Scientist: The target is a bacterial protein with a putative restriction endonuclease domain: MVAIAVRNEVKFTYEDYLTYDIDSDRRYELIGGEFFMSPAPNMWHQRISREIEFRIICLLRETGLGEVFNAPCDVVLSNEDVVQPDIIFISKENQQIITQDNIKGSPDLLIEIISKSSAQRDRIIKKAL

The starting design is an 84-residue minibinder: MDLDFEQVSGGKIEEFEVDYEDFLEDWVEDLIKKLIEALKGKKSMELRIRLIDVDDDDDDDDDYYIIFRMFKGDELLRLFLEEE

This is the structural model for those sequences.
């Protein structure tokens, strides 16, 4: 019997993520131990994100229900899964996942902004999680 | 806005279509309040909103989708992409 080496799956970790892309102006995500590149959002993506985040900030100042953060922000879901959602809400009861450098754990609410032009790449990346 | 979270939990999430200016003026604050309150309901869920008329300068508007994902406790993030 010939032992056929099935495709060598190199699994990258969060430690690899931190050193992977020091020469690029693009964001990367680590999903299932694989790197995926995110292109820079266009200006309408940025406008929409800012308007949503602003309103959430105002709401949270009035209610104290938690904190909101925006990309770029590493959300470390596991040693092989690091994502950068556009807007991240973390409830007061879940605040322990906020570290000095990142968010380590599952946020309570994630908001993604997807344009038609970016939809296929986002489908592939997010389906794996 | 009169979103019924019982309809979205445990099943396929309905996609809403909203004009961008109406979304900013009428939807965002109420939606976020309702989503945060629904976190007490202890289910993971996803809501999708298609924004129309984002760019008024061109009849060939690029549509934008806002995807809200809620997670129960420390469950891993489940992200779904539209397949079809």

How does it sit?

Colleague: The binder's first helix lies along target Ile48, Ile52, Arg55, Ile56 and Leu59. Its third strand pairs backbone to backbone with target Leu110, Glu112 and Ile114, and its second helix touches target Leu77. Every structure and binding effect here is computed, so however plausible, none is a measurement.

Scientist: What if we mutate binder Leu24 to Met, Phe68 to His, Arg78 to Tyr and Leu79 to Ile?

Colleague: That is a large predicted loss, with no reliable pose. Phe68 lay against target Leu109 and Ile111, a greasy patch that may suit polar histidine poorly.

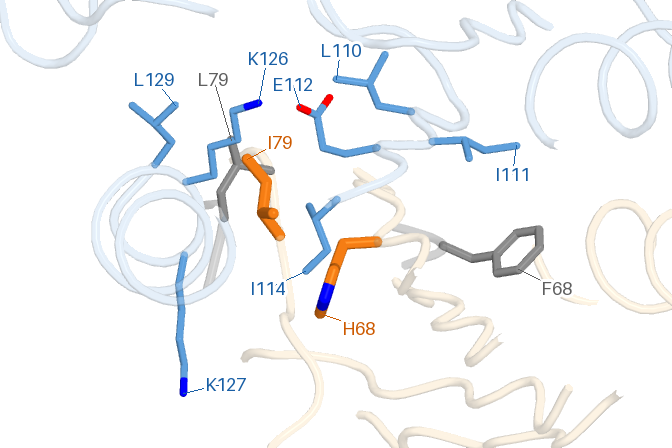
Leu79 to Ile and Phe68 to His near target Ile111 and Lys127, with old side chains gray, new ones orange and target residues blue. In every panel, a dashed line is a polar contact in that particular model; the description keeps to bonds found in a majority of the models.

Scientist: And Phe23 to Leu, Arg69 to Pro, Glu75 to Asp and Glu82 to Leu?

Colleague: They are predicted to be very damaging, leaving the placement uncertain. Arg69 made a backbone hydrogen bond with target Leu110. Proline lacks an amide hydrogen and could disrupt that pairing.

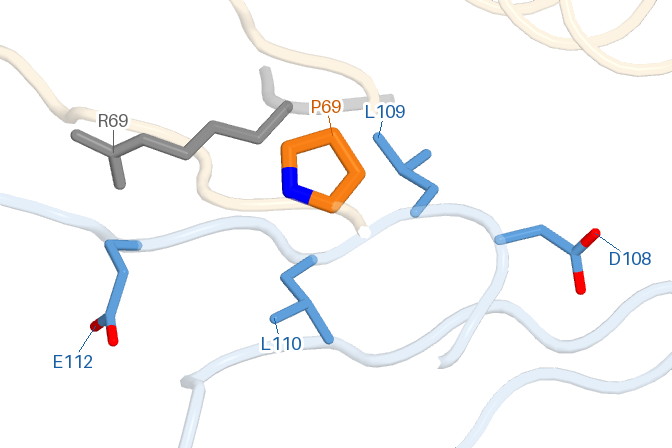
Arg69 to Pro beside target Leu109, Leu110 and Glu112.

Scientist: How about Ile32 to Leu, Asp63 to Asn, Leu77 to Ile and Leu81 to Tyr?

Colleague: The set is predicted to be neutral. Binder Leu32 keeps target Ile56 and trades Leu59 for Arg55, while Asn63 and Ile77 retain their predecessors' contacts. Tyr81 only grazes the target. The starting design remains the current lead.

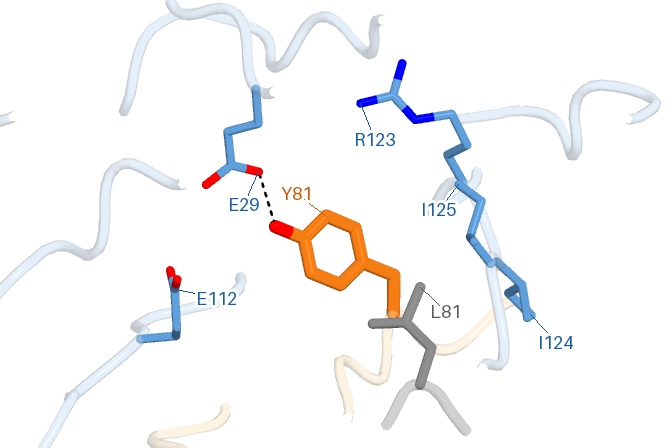
Leu81 to Tyr near target Arg123 and Ile124, with the old binder overlaid on the new pose.

Scientist: Phe23 to Leu, Lys33 to Arg, Leu39 to Arg and Leu79 to Tyr?

Colleague: This variant is predicted to bind worse. Arg39 forms salt bridges with target Glu93 and Asp108 but gives up Phe89, and Leu23 loses target Ile52. The new charge pairs may not repay the lost hydrophobic packing.

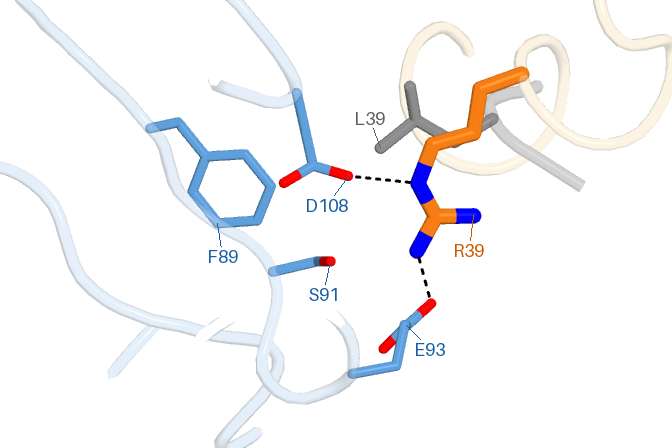
Leu39 to Arg among target Phe89, Glu93 and Asp108.

Scientist: What about Tyr20 to Phe, Leu24 to Val, Phe71 to Trp and Arg78 to Met?

Colleague: A large predicted loss follows, without a dependable pose. The first three positions touched target Ile48, Arg55 and Leu110 respectively, so altered shapes could disturb both helix and strand contacts.

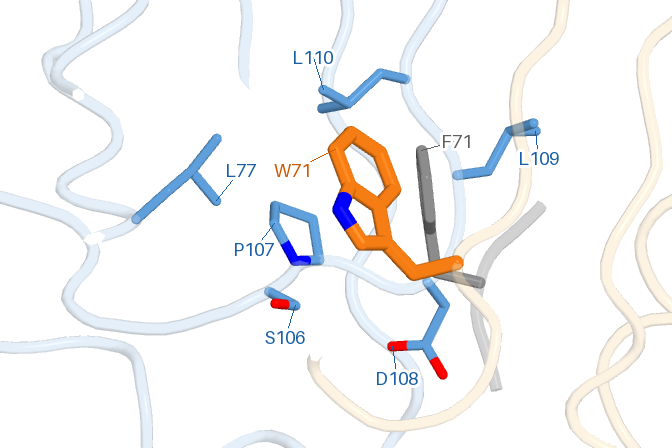
Phe71 to Trp near target Asp108 and Leu110.

Scientist: Suppose we change Leu35 to Val, Leu51 to Phe, Phe80 to Leu and Leu81 to Ile.

Colleague: Binding is predicted to be far worse, and no clear arrangement emerges. Leu35 met target Leu109, and Leu51 met target Ile48. The replacements stay hydrophobic, so shape may be the problem.

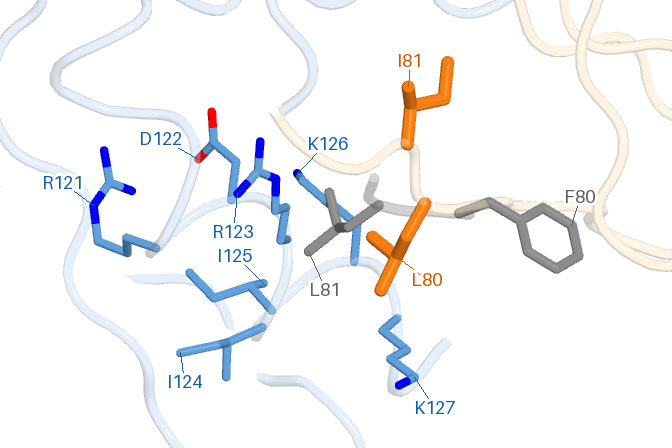
Leu81 to Ile and Phe80 to Leu near target Ile124 and Lys126, with the variant overlaid on the earlier pose.

Scientist: And Tyr65 to Asp, Phe71 to Thr, Arg78 to Lys and Leu79 to Ser?

Colleague: They are predicted to destabilize the complex. Asp65 keeps the backbone bond to target Ile114, although aspartate generally suits strands poorly. Thr71 loses both the bond to target Asp108 and the packing on Leu110.

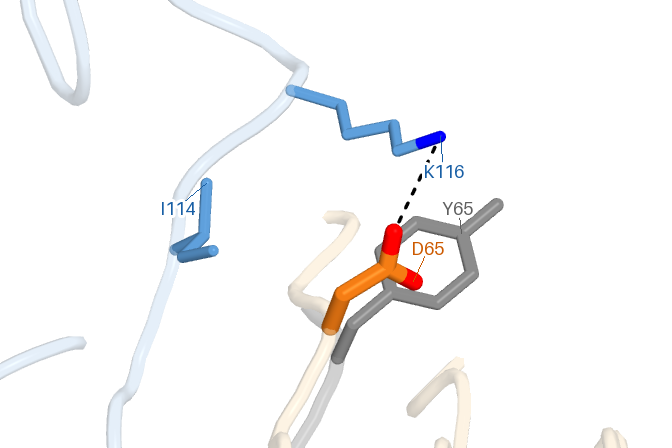
Tyr65 to Asp beside target Ile114 and Lys116.

Scientist: Tyr20 to Leu, Leu24 to Ile, Arg69 to Lys and Glu75 to Gln?

Colleague: These are predicted to be strongly deleterious. Lys69 preserves the strand pairing, but Ile24 stops packing on target Arg55, and the helix loses contacts with target Leu59 and Leu109. New contacts also appear, so the size of the drop is hard to explain.

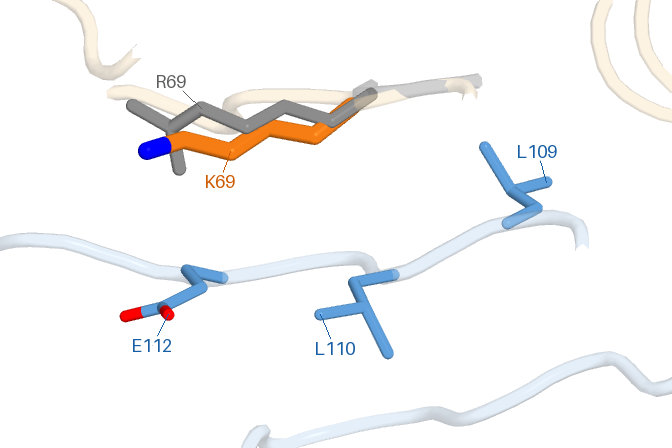
Arg69 to Lys beside target Leu110 and Glu112.

Scientist: What happens with Leu24 to Ala, Asp55 to Glu, Tyr64 to Val and Leu79 to Ser?

Colleague: They give a predicted loss. Tyr64 touched target Asn42, Trp44, His45, Ile48 and Ser115, whereas valine reaches only Ile48. Ala24 also sheds its packing on target Glu51 and Arg55. Both may be too small.

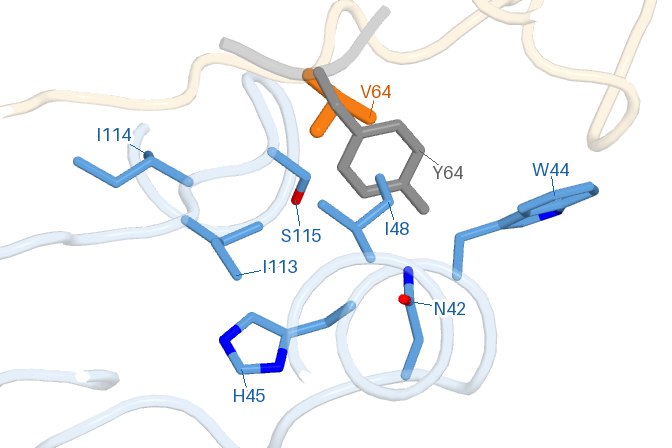
Tyr64 to Val near target Asn42, Trp44 and Ile48.

Scientist: Then Phe23 to Leu, Phe71 to His, Leu79 to Trp and Glu82 to Asp?

Colleague: The variant is predicted to bind worse. Leu23 reaches target Ile48 and Ile52. His71 holds the backbone bond to target Asp108 but leaves Leu110, and Trp79 finds no steady partner. Contacts are both gained and lost, leaving the cause unclear.

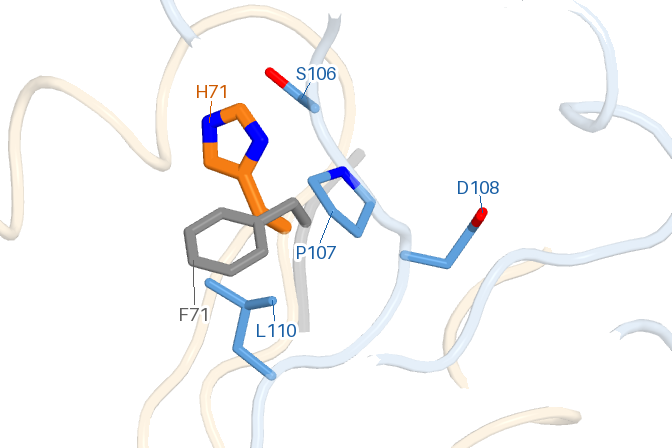
Phe71 to His near target Asp108 and Leu110.

Scientist: How do Phe23 to Ile, Ile32 to Leu, Glu75 to Gly and Leu77 to Ile fare?

Colleague: They are predicted to be severely damaging, with no trustworthy pose. The mutations at 32 and 77 appeared in the neutral variant, so suspicion falls on removing the ring that met target Ile52, or on glycine loosening the second helix.

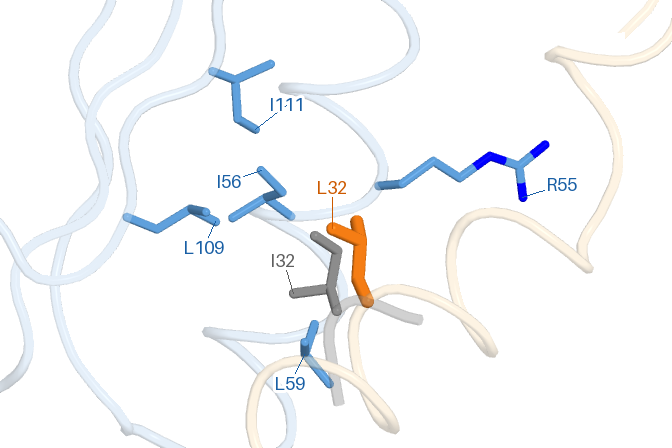
Ile32 to Leu near target Arg55, Ile56 and Leu59.

Scientist: And Glu29 to Gly, Asp55 to Asn, Asp61 to Tyr and Leu77 to Ala?

Colleague: Together they are predicted to be deleterious. Tyr61 picks up target Trp44 as Asn55 lets go, while binder Ala77 scarcely reaches target Leu77. Glycine may also weaken the first helix.

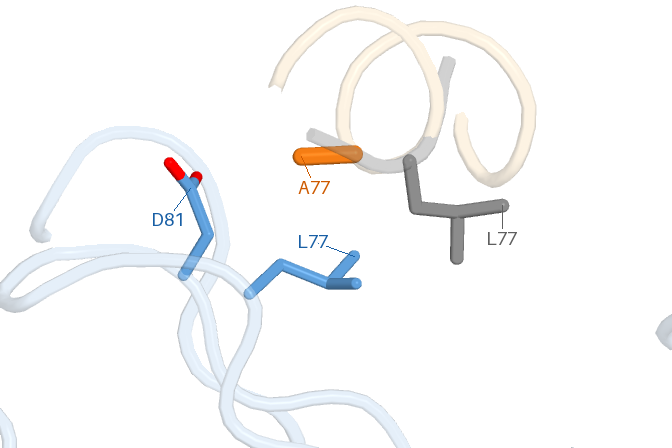
Binder Leu77 to Ala near target Leu77 and Asp81, with the old binder overlaid on the new pose.

Scientist: What about Ile36 to Phe, Phe71 to Thr, Phe80 to Tyr and Glu84 to Lys?

Colleague: This is a predicted gain, and all four carry forward as the current lead. Phe36 leaves target Leu65 but spans Ile56, Leu59, Phe89 and Leu109. Where Phe80 made only glancing contact, Tyr80 packs against target Ile31, Leu77, Val83 and Leu110 and hydrogen-bonds to Glu112. Previously unengaged, position 84 now meets target Ile31 and Phe36 and forms a salt bridge with Glu34. Together these plausibly outweigh Thr71's lost contacts.

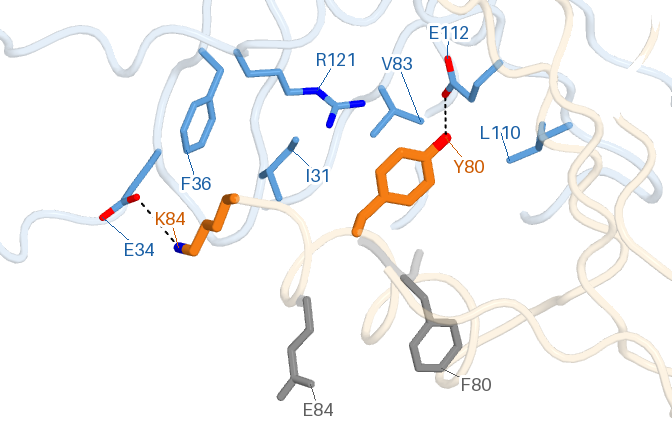
Phe80 to Tyr and Glu84 to Lys near target Ile31, Glu34 and Glu112, with the old binder overlaid on the new pose.

Scientist: From there, Phe5 to Leu, Gly41 to Lys, Tyr64 to Ile and Tyr65 to Trp?

Colleague: They are predicted to be beneficial, and this variant becomes the current lead. Ile64 loses the hydrogen bond to target Asn42 but, unlike valine, keeps Trp44 as well as Ile48. Trp65 maintains the strand pairing. Leu5 and Lys41 make no steady contact, though replacing glycine may firm up the helix, whose Lys40 now reaches target Leu65. No single mutation can take the credit.

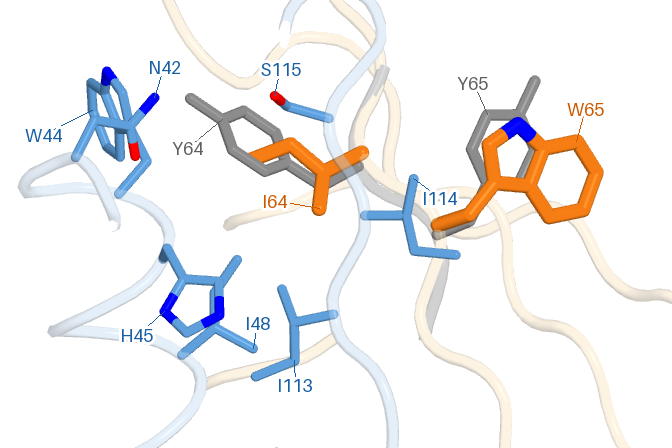
Tyr64 to Ile and Tyr65 to Trp near target Trp44, Ile48 and Ile114.

Scientist: And Tyr20 to Asn, Val28 to Thr, Lys72 to Arg and Gly73 to Leu?

Colleague: Against the current lead, that is a predicted loss. Asn20 drops target Ile48, Arg72 loses the salt bridge to target Asp108, and Leu73 loses the backbone bond to target Ser106. Thr28 also puts a polar group beside target Ile52.

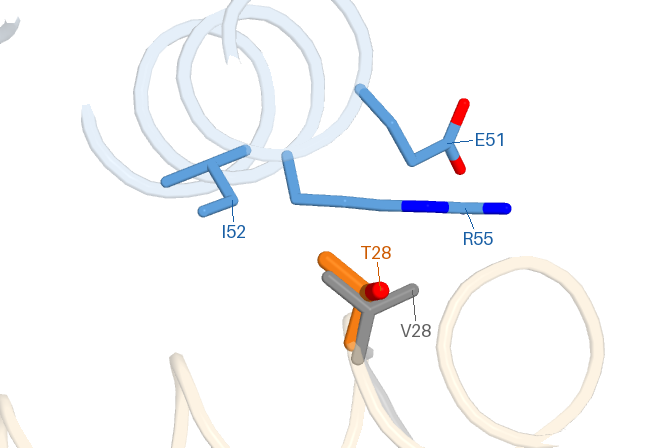
Val28 to Thr beside target Glu51, Ile52 and Arg55.

Scientist: Phe23 to Tyr, Val54 to Ala, Glu82 to Gln and Glu83 to Tyr?

Colleague: This combination is predicted to destabilize the complex. None of the new residues holds steady contact. Phe23 had covered target Ile52 and Val54 target Trp44, so lost hydrophobic packing is a likely cause.

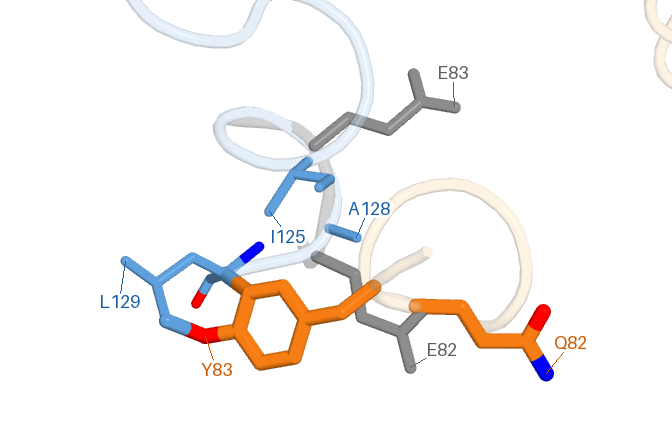
Glu83 to Tyr and Glu82 to Gln near target Ile125 and Leu129, with the old binder overlaid on the new pose.

Scientist: How about Tyr20 to Ala, Phe23 to Leu, Glu29 to Asp and Glu82 to Asp?

Colleague: It is predicted to bind worse, despite a salt bridge from Asp29 to target Arg55. Ala20 largely abandons target Trp44 and Ile48, while Leu23 moves from Ile52 to Ile48. Losing both rings probably leaves this patch less well covered.

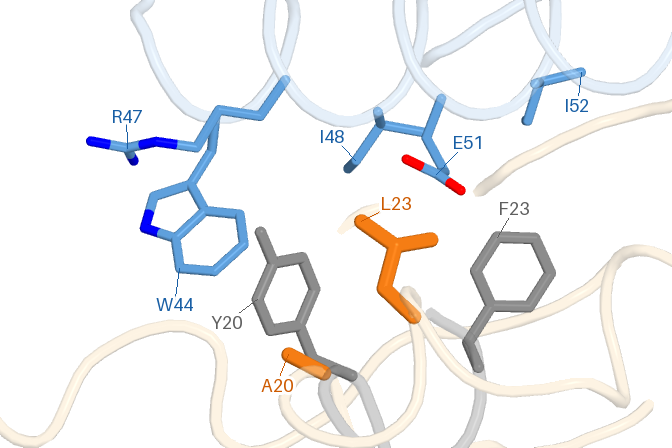
Phe23 to Leu and Tyr20 to Ala near target Trp44, Ile48 and Ile52.

Scientist: And Lys33 to Met, Phe36 to Met, Phe68 to Ile and Tyr80 to Trp?

Colleague: The predicted loss is large, and the pose shifts. Met36 retains only target Ile56, Ile68 loses target Leu109, and Trp80 merely brushes target Ile31, without the hydrogen bond to Glu112. Three aromatic anchors seem to be compromised at once.

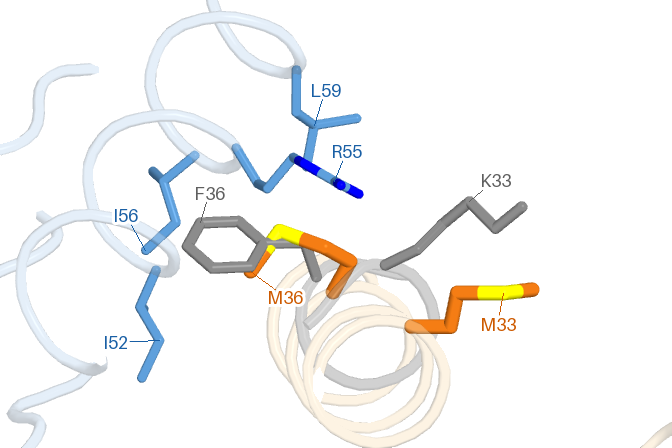
Phe36 to Met and Lys33 to Met near target Ile56 and Leu59, with the old binder overlaid on the new pose.

Scientist: Which design comes out best?

Colleague: The current lead, carrying Phe5 to Leu, Ile36 to Phe, Gly41 to Lys, Tyr64 to Ile, Tyr65 to Trp, Phe71 to Thr, Phe80 to Tyr and Glu84 to Lys. It is predicted to bind far better than the start, with a confidently modelled interface.

Its sequence is: MDLDLEQVSGGKIEEFEVDYEDFLEDWVEDLIKKLFEALKKKKSMELRIRLIDVDDDDDDDDDIWIIFRMTKGDELLRLYLEEK

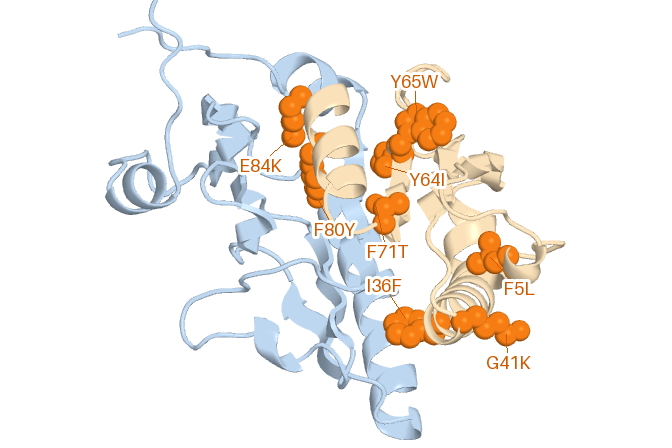
The final complex, with the target pale blue, the binder pale orange and side chains that differ from the start as orange spheres.

Scientist: So what does this target want?

Colleague: The predictions favor hydrophobic coverage around a paired strand, though mutations came in groups, so individual preferences are inferences. Binder Tyr20, Phe23, Val54 and Ile64 cover the target's Trp44, Ile48 and Ile52 patch. Phe36 and Phe68 supply rings around target Leu109, and Leu39 meets target Phe89. Tyr80 combines hydrophobic packing with a hydrogen bond to target Glu112, and Lys72 complements target Asp108. Binder positions 65, 67 and 69 need backbones able to pair with the target's strand. The predictions argue against proline in that strand, glycine in the helices, smaller or more polar hydrophobic anchors, and trading packing for salt bridges.